Student: The target is UPF0147 protein Vdis_0933, from Thermoprotei.

Target sequence: MFLYLIINDCSAKRSFLVVKNMSSRQTPGLSRDETDERIKQALYYLTRVVQDMGIPRNIRRAASEAVRVLMDPNMSPGLKASTVISILDEALADPNMPLFSRVIFWQVISLLEQIKDSV

Starting nanobody, numbered sequentially along the chain: AVQLQASGGGFVQPGGSLRLSCAASGFTSNILIMGWFRQAPGKEREFVSAIRWSSGTTYYADSVKGRFTISRDNSKNTVYLQMNSLRAEDTATYYCAALLPGIVYDLSDLLYWGQGTQVTVSS

Predicted starting complex, target first:
């Protein structure tokens, strides 16, 4: 199964293809490749938030900080996951957060929880 | 088909309490988030509270923090909103929402909405 990412730089709708497979189940936690793939997916979605000037500045700053954490080569995947989840959880308390960005942040948290819980 | 059945709205005096519930059915995948949004006449729909299904992590809008409590019953796929110390500005139609996994589709299609339930806070 292939992970396929499409970046559209026009119009409001974007198509992301996330298909996974299946690598093996029943391992204790995620493999290294599965972990790297979840981080890559998280980076892709957060970068879309950073670049969308229709999203409020405080939300774009939260996404930008999360990107920096995910890209830090000196942090373990588990620490990256817990740190980013904390950053995004703070932003999700904003009542004015656009629904689109809220959905993205929740989906990213779901990806990263798989890393956090497996370690 | 995915269905969200919301209930528990009503008329209450300021300072009073109500408990909303929303039961989800027809899902074929795990729920990521269930929560509540509200819309007063002439206003945009706004976030109220949500709970992350996996961890139980809760989220509250600043305007309701300390007064509202979200909780869940995993065995029934049901979320509850306990609303205490109600104020006139809490008057709105309250909508239950559920978020399913998926990034491939239009993200607005991943969020399912129930029918609204009216909450009216007035003397």
């Amino acid at each position: 199964m292939f992970l396929y990412l499409i970046i559209n730089d026009c119009s409001a709708k974007r198509s992301f293809l996330v298909v996974k497979n299946m690598s093996s189940r029943q391992t204790p936690g995620l493999s290294r490749d599965e972990t790297d793939e979840r981080i890559k997916q998280a980076l892709y979605y957060l970068t879309r938030v950073v670049q969308d000037m229709g999203i409020p500045r405080n939300i774009r700053r939260a996404a930008s900080e999360a990107v920096r954490v995910l890209m830090d080569p000196n942090m373990s995947p588990g620490l990256k996951a817990s740190t980013v989840i904390s950053i995004l959880d703070e932003a999700l308390a904003d009542p004015n957060m656009p629904l689109f960005s809220r959905v993205i942040f929740w989906q990213v948290i779901s990806l990263l929880e798989q890393i956090k819980d497996s370690v | 088909a995915v269905q969200l059945q919301a209930s528990g709205g009503g008329f209450v005096q300021p300072g009073g309490s109500l408990r909303l519930s929303c039961a989800a059915s027809g899902f074929t995948s795990n729920i990521l988030i269930m929560g509540w949004f509200r819309q007063a006449p002439g206003k945009e729909r706004e976030f109220v509270s949500a709970i992350r299904w996996s961890s139980g992590t809760t989220y509250y809008a600043d305007s309701v923090k300390g007064r509202f409590t979200i909780s869940r019953d995993n065995s029934k796929n049901t979320v509850y909103l306990q609303m205490n110390s109600l104020r006139a500005e809490d008057t709105a139609t309250y909508y239950c929402a559920a978020l399913l996994p998926g990034i491939v589709y239009d993200l607005s299609d991943l969020l399912y909405w129930g029918q609204g339930t009216q909450v009216t806070v007035s003397s």

Tutor: Every structure here is predicted, and every effect comes from comparing computed ratings of those interfaces, not from measurement.

Student: What does S108N, in the binder's CDR3, do?

Tutor: Computed binding is about unchanged. Neither serine nor asparagine keeps a steady contact with the target, which probably explains the tolerance. The pose shifts and binder Tyr59 stops resting against target Asp89. The starting design remains the current lead.

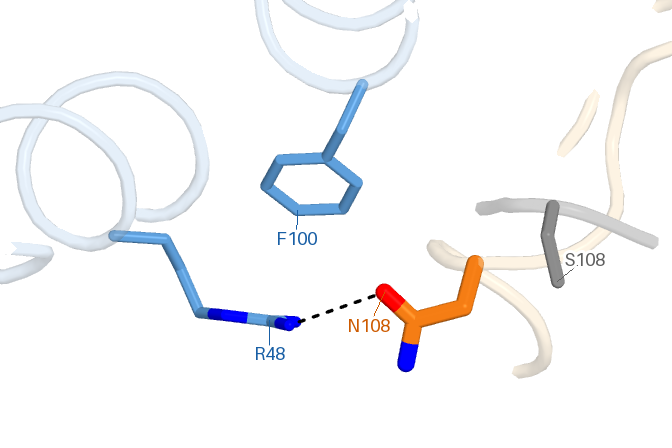
S108N near target Arg48 and Phe100, with the old binder overlaid on the new pose, the old side chain gray, the new one orange and target residues blue. Throughout, dashed lines are the polar contacts of just the one model drawn; the discussion ignores those that don't recur across predictions.

Student: How about R52Y in CDR2?

Tutor: It is roughly level by the score, so the swap is not kept. Binder Arg52 forms salt bridges with target Asp89 and Glu113, whereas tyrosine retains only the contact with target Ile109. Binder Ser54 also loses its hydrogen bond to Glu113. In the shifted pose, though, CDR3 gains contacts with target Gln41, Tyr45 and Val103, which may offset those losses.

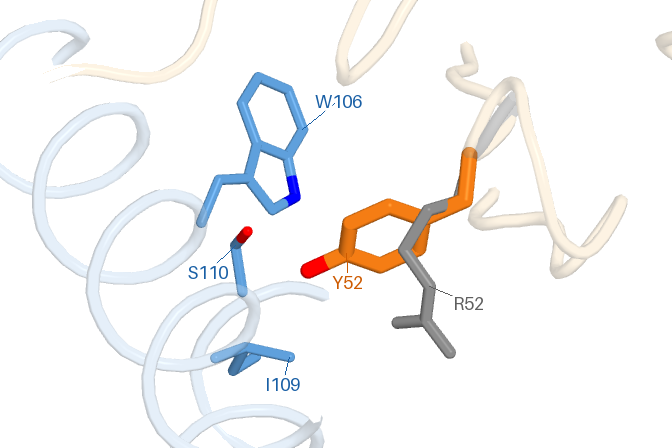
R52Y beside target Trp106, Ile109 and Ser110, with the old binder overlaid on the new pose.

Student: And I33P in CDR1?

Tutor: That mutant is predicted to bind far more weakly. Binder Ile33 lies against target Trp106, and with proline there is no reliable placement of the binder. Proline restricts the backbone and lacks an amide hydrogen, so it may distort the segment that meets the tryptophan.

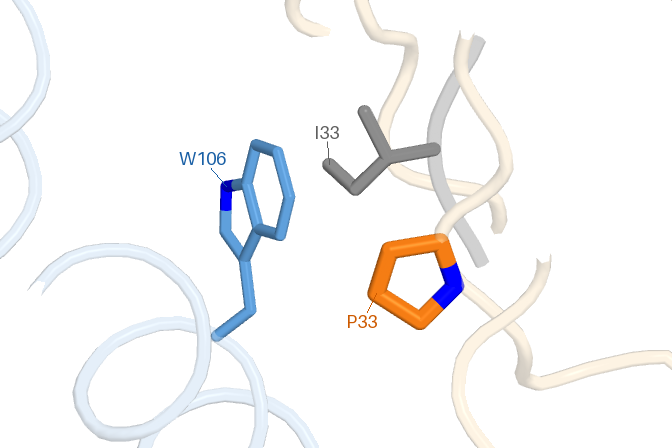
I33P beside target Trp106.

Student: What if L32Q, R52T and L99P are combined, one in each CDR?

Tutor: Computed binding goes down sharply, leaving no trustworthy pose. In the current lead, Leu32 touches target Ser110, Arg52 pairs with two target acids, and Leu99 meets target Trp106. Losing both charge and nonpolar surface could be costly, but no single swap can be blamed.

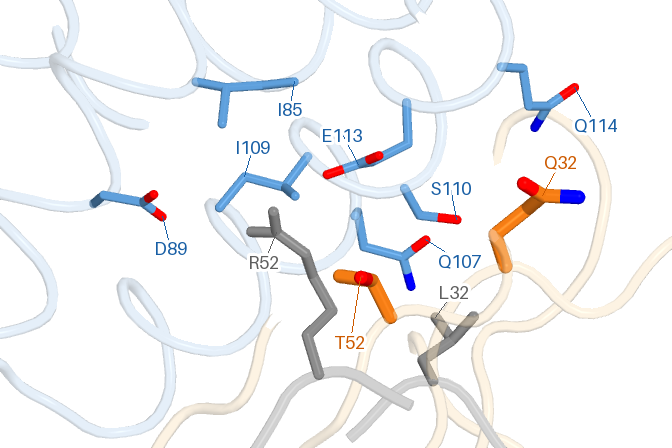
R52T and L32Q, with target residues including Asp89, Ser110 and Glu113.

Student: What about R52Y with P101L and I103L in CDR3?

Tutor: The combination is computed to be strongly unfavorable, and its pose is uncertain. Beforehand, binder Pro101 grazes target Gln107, and binder Ile103 rests on target Phe16 and Val18. Since R52Y alone is tolerated, I suspect the CDR3 swaps or their interplay with it. A proline can shape a loop while hardly touching the target.

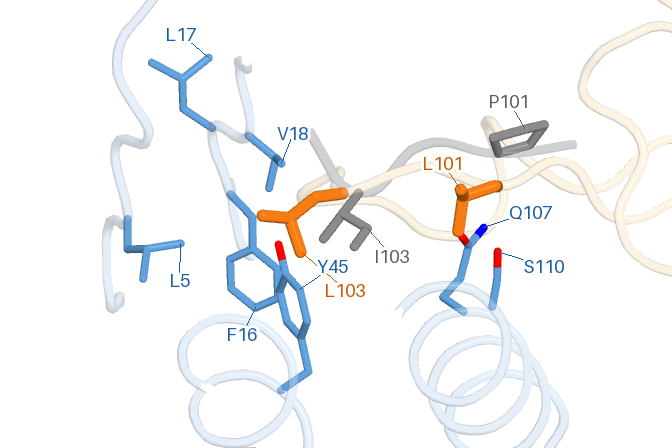
I103L and P101L overlaid on the earlier pose, near target Phe16, Val18 and Gln107.

Student: How does the mutant with I33Q, Y59V and D106F fare?

Tutor: It is far inferior by the score and has no dependable pose. Binder Ile33 and Tyr59, the latter in CDR2, both lie against target Trp106, while binder Asp106 in CDR3 has no steady partner. A polar glutamine and a short valine may cover the tryptophan poorly, though the three effects cannot be separated.

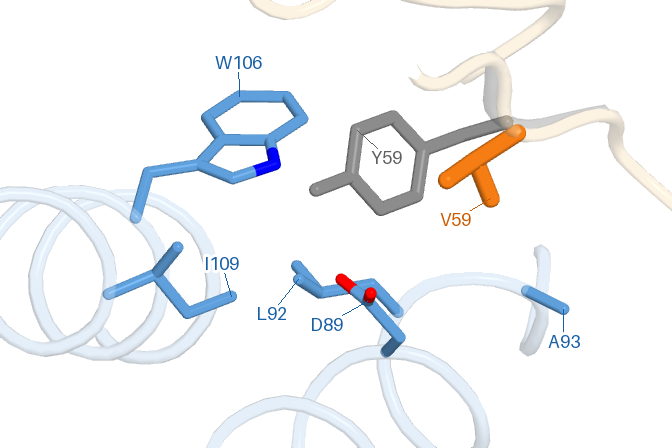
Y59V overlaid on the earlier pose, near target Asp89, Leu92 and Trp106.

Student: And Y59R by itself?

Tutor: This swap is expected to reduce affinity. Binder Tyr59 hydrogen-bonds to target Asp89 and lays its ring against target Leu92 and Trp106. Arginine makes a salt bridge to Asp89 and a hydrogen bond to its backbone, but gives up both hydrophobic partners. The shifted pose also adds CDR3 contacts with target Tyr45 and Arg48, so the ring seems to be worth more than all these gains.

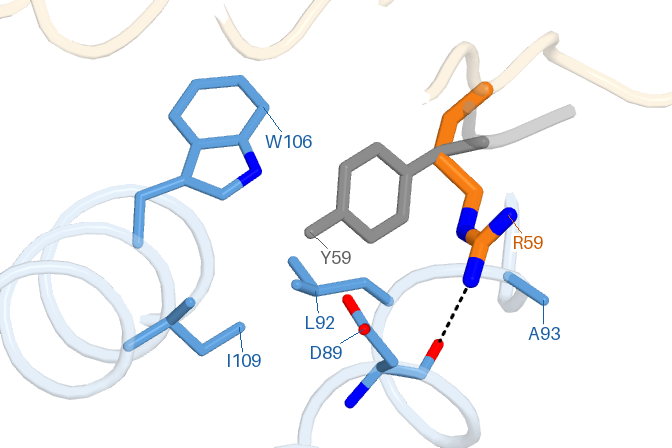
Y59R among target Asp89, Leu92 and Trp106.

Student: What happens with Y59F, I103T and L107F?

Tutor: Predicted binding is much weaker, with no convincing pose to inspect. On the binder, Y59F removes the hydroxyl that can bond to target Asp89. I103T puts a polar group where isoleucine meets target Phe16 and Val18, and L107F enlarges the CDR3 residue touching target Phe100. Any of these might contribute.

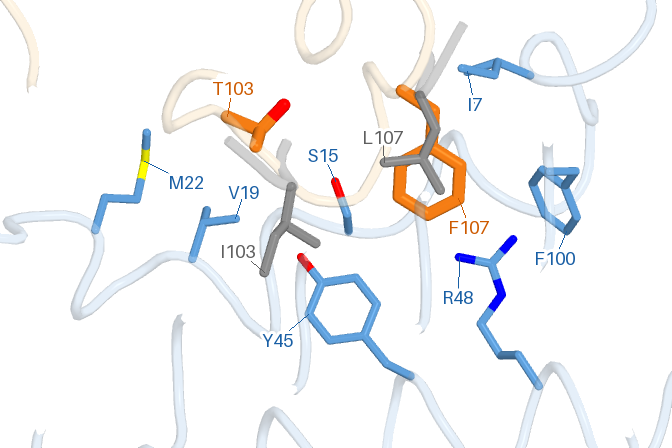
L107F and I103T, with target residues including Tyr45, Arg48 and Phe100.

Student: What does L99H do in CDR3?

Tutor: Computed binding goes down. Binder Leu99 leans on target Trp106, whereas histidine contacts and hydrogen-bonds to target Gln107 instead. The pose moves, and binder Tyr59 no longer nestles against target Asp89. The new polar bond apparently does not repay the lost cover on the tryptophan.

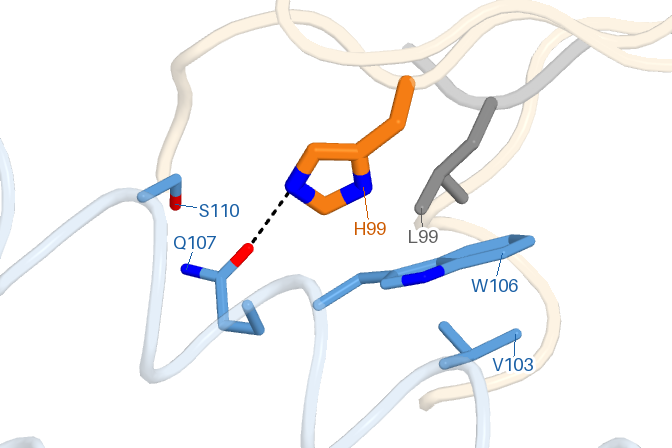
L99H near target Val103, Trp106 and Gln107.

Student: And I103R, in the same loop?

Tutor: It is expected to enhance affinity, and this mutant becomes the current lead. Binder residue 103 leaves target Phe16 and Val18 and only brushes target Tyr45, so its own contacts don't explain the gain. The benefit may come from the shifted pose, in which binder Leu107 reaches Tyr45 and binder Leu110 meets target Gln107.

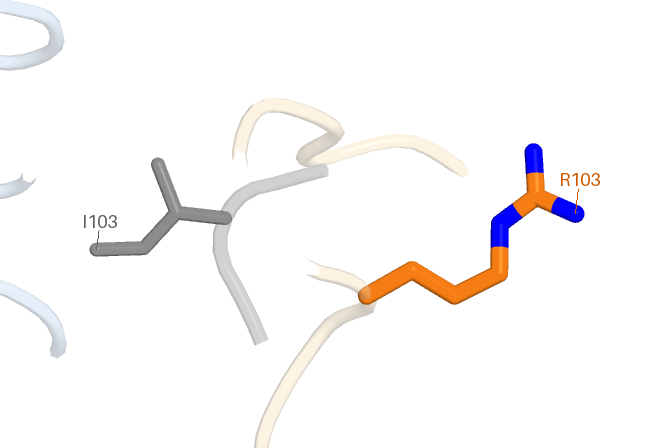
I103R with the old binder overlaid on the new pose and no target residue close enough to draw.

Student: With Arg103 in place, what does L32F do?

Tutor: That swap is computed to be unfavorable and is dropped. Leucine touches only target Ser110, while the larger ring also reaches target Trp106 and Ile109. But the binder moves, losing hydrogen bonds from its Ser54 to target Glu113 and from its Leu100 backbone to target Gln107, along with the contact between its Leu111 and target Leu99. Those losses may outweigh the gains, which include a salt bridge from binder Arg103 to target Glu37.

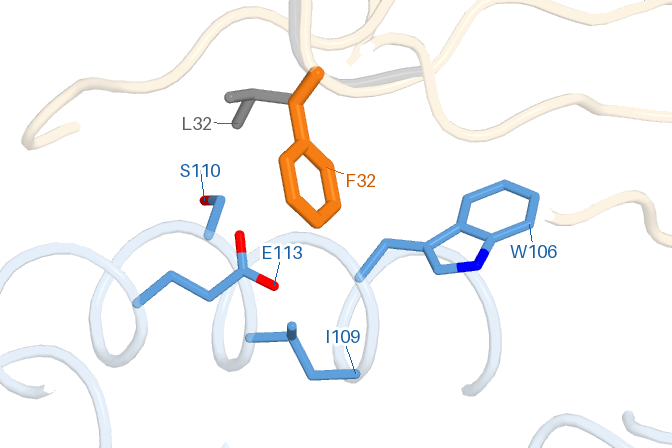
L32F near target Trp106, Ile109 and Ser110, with the old binder overlaid on the new pose.

Student: How about S55R in CDR2, plus L99F and G102N?

Tutor: This mutant is predicted to bind more weakly. Binder Ser55 skims target Glu113, while arginine there sits near target Lys116 and may be repelled. Binder Phe99 touches target Trp106 and Gln107, but Asn102 loses glycine's faint contact with Gln107. As the pose shifts, binder Phe47 and Tyr59 both come away from Trp106, another plausible cost that cannot be assigned to one swap.

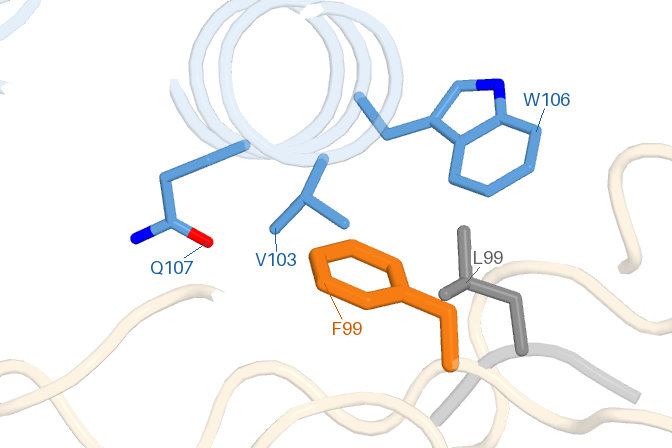
L99F beside target Val103, Trp106 and Gln107.

Student: What if L32F comes with I33L and S108N?

Tutor: Predicted affinity hardly changes, so the current lead stands. Binder Phe32 again spans target Trp106, Ile109 and Ser110, binder Leu33 keeps isoleucine's contact with Trp106, and Asn108 has no steady partner. The backbone hydrogen bond to target Gln107 passes from binder Leu100 to Gly102. The added swaps seem to cancel the cost of L32F, perhaps because leucine's different branching accommodates the neighboring ring, but I33L is not isolated here.

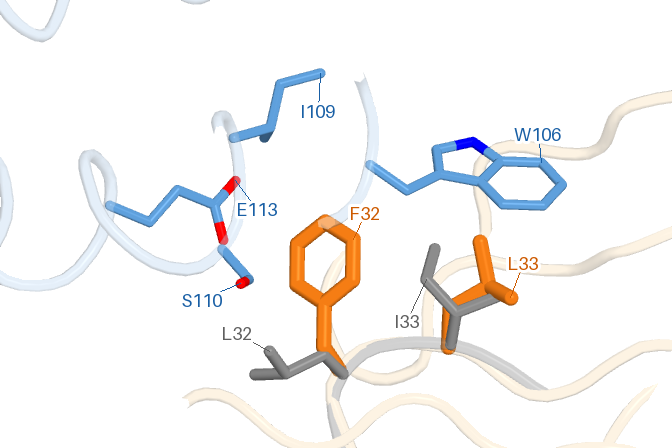
L32F and I33L near target Trp106, Ile109 and Ser110, with the old binder overlaid on the new pose.

Student: And L32F and I33L with R103I?

Tutor: That mutant is predicted to bind more tightly, and all three swaps pass into the current lead. Binder Phe32 and Leu33 both cover target Trp106. The restored Ile103 now lies along target Glu37, Arg38 and Gln41, whose side chains offer nonpolar stretches beneath their polar tips. In the shifted pose, binder Pro101 meets target Gln114, and the backbones of binder Gly102 and Val104 bond to target Gln107 and Gln41, respectively. Hydrogen bonds from binder Ser54 and Tyr59 are lost, as is the contact between binder Arg52 and target Ile109.

Arginine at binder position 103 is favored with the original CDR1, yet isoleucine does well here, which suggests that the preference depends on how the other loops seat the binder.

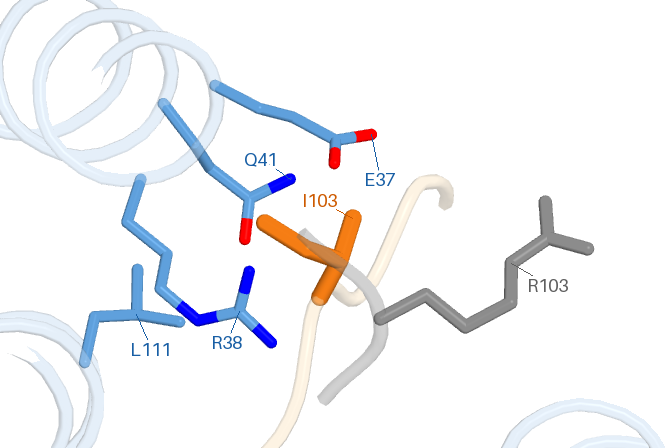
R103I near target Glu37, Arg38 and Gln41, with the old binder overlaid on the new pose.

Student: What do I103K, L107F and D109E do, all in CDR3?

Tutor: Together they are inferior by the score and are not kept. Binder Lys103 trades isoleucine's broad contact for a backbone hydrogen bond to target Gln41. Binder residue 107 leaves target Tyr45 and Phe100 for Gln41 and Tyr44, while either acid at 109 makes only glancing contacts. Hydrogen bonds are both gained and lost elsewhere, so a poorer nonpolar fit is a plausible cause, though no swap is singled out.

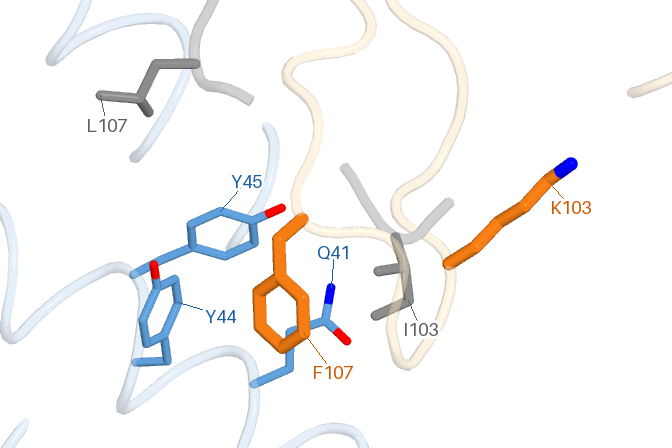
L107F and I103K near target Gln41, Tyr44 and Tyr45, with the old binder overlaid on the new pose.

Student: What about T28Y in CDR1?

Tutor: It is computed to be about neutral, and Thr28 stays. Neither residue holds a steady contact with the target, so the added ring presumably has nothing to work against.

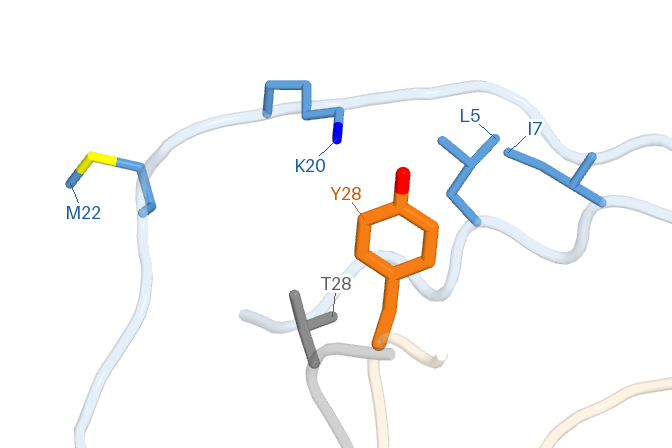
T28Y with target Leu5, Ile7, Lys20 and Met22.

Student: Which design ranks highest overall?

Tutor: The mutant with Phe32, Leu33 and Ile103: AVQLQASGGGFVQPGGSLRLSCAASGFTSNIFLMGWFRQAPGKEREFVSAIRWSSGTTYYADSVKGRFTISRDNSKNTVYLQMNSLRAEDTATYYCAALLPGIVYDLSDLLYWGQGTQVTVSS

It differs from the start only by L32F and I33L, and that pair is expected to enhance affinity greatly. Its interface is predicted with moderate confidence.

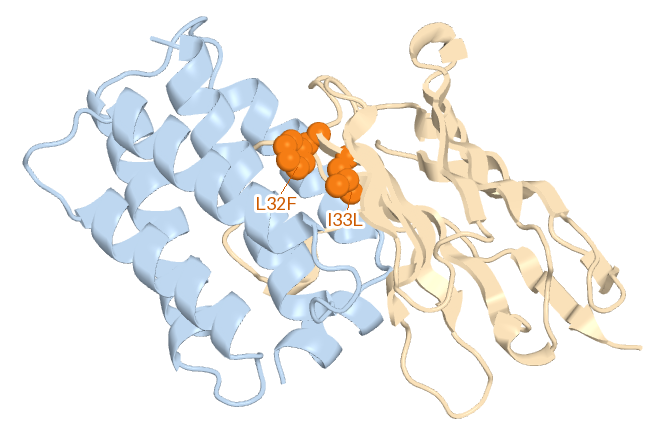
The whole final complex, with the target pale blue, the binder pale orange and the L32F and I33L side chains as orange spheres.

Student: So what does this target want from a binder?

Tutor: The predictions favor hydrophobic and aromatic side chains around target Trp106, supplied by binder Phe32, Leu33, Phe47, Ala50, Tyr59 and Leu99. Phe32 is favored together with Leu33, but not as a lone swap in the Arg103 background. Binder Arg52 complements target Asp89 and Glu113, although tyrosine is tolerated there in the starting design.

In CDR3, they favor a largely nonpolar surface, with Ile103 along the target helix bearing Glu37 and Gln41, Leu107 and Leu110 against target Tyr45, and backbone hydrogen bonds from Gly102 and Val104. Binder positions 28 and 108 appear to matter little.

They argue against proline at binder position 33, and against trading the Trp106 contacts at 59 or 99 for polar bonds. Less certainly, because the evidence comes from combined swaps, they also discourage phenylalanine at binder position 107 and a positive charge near target Lys116.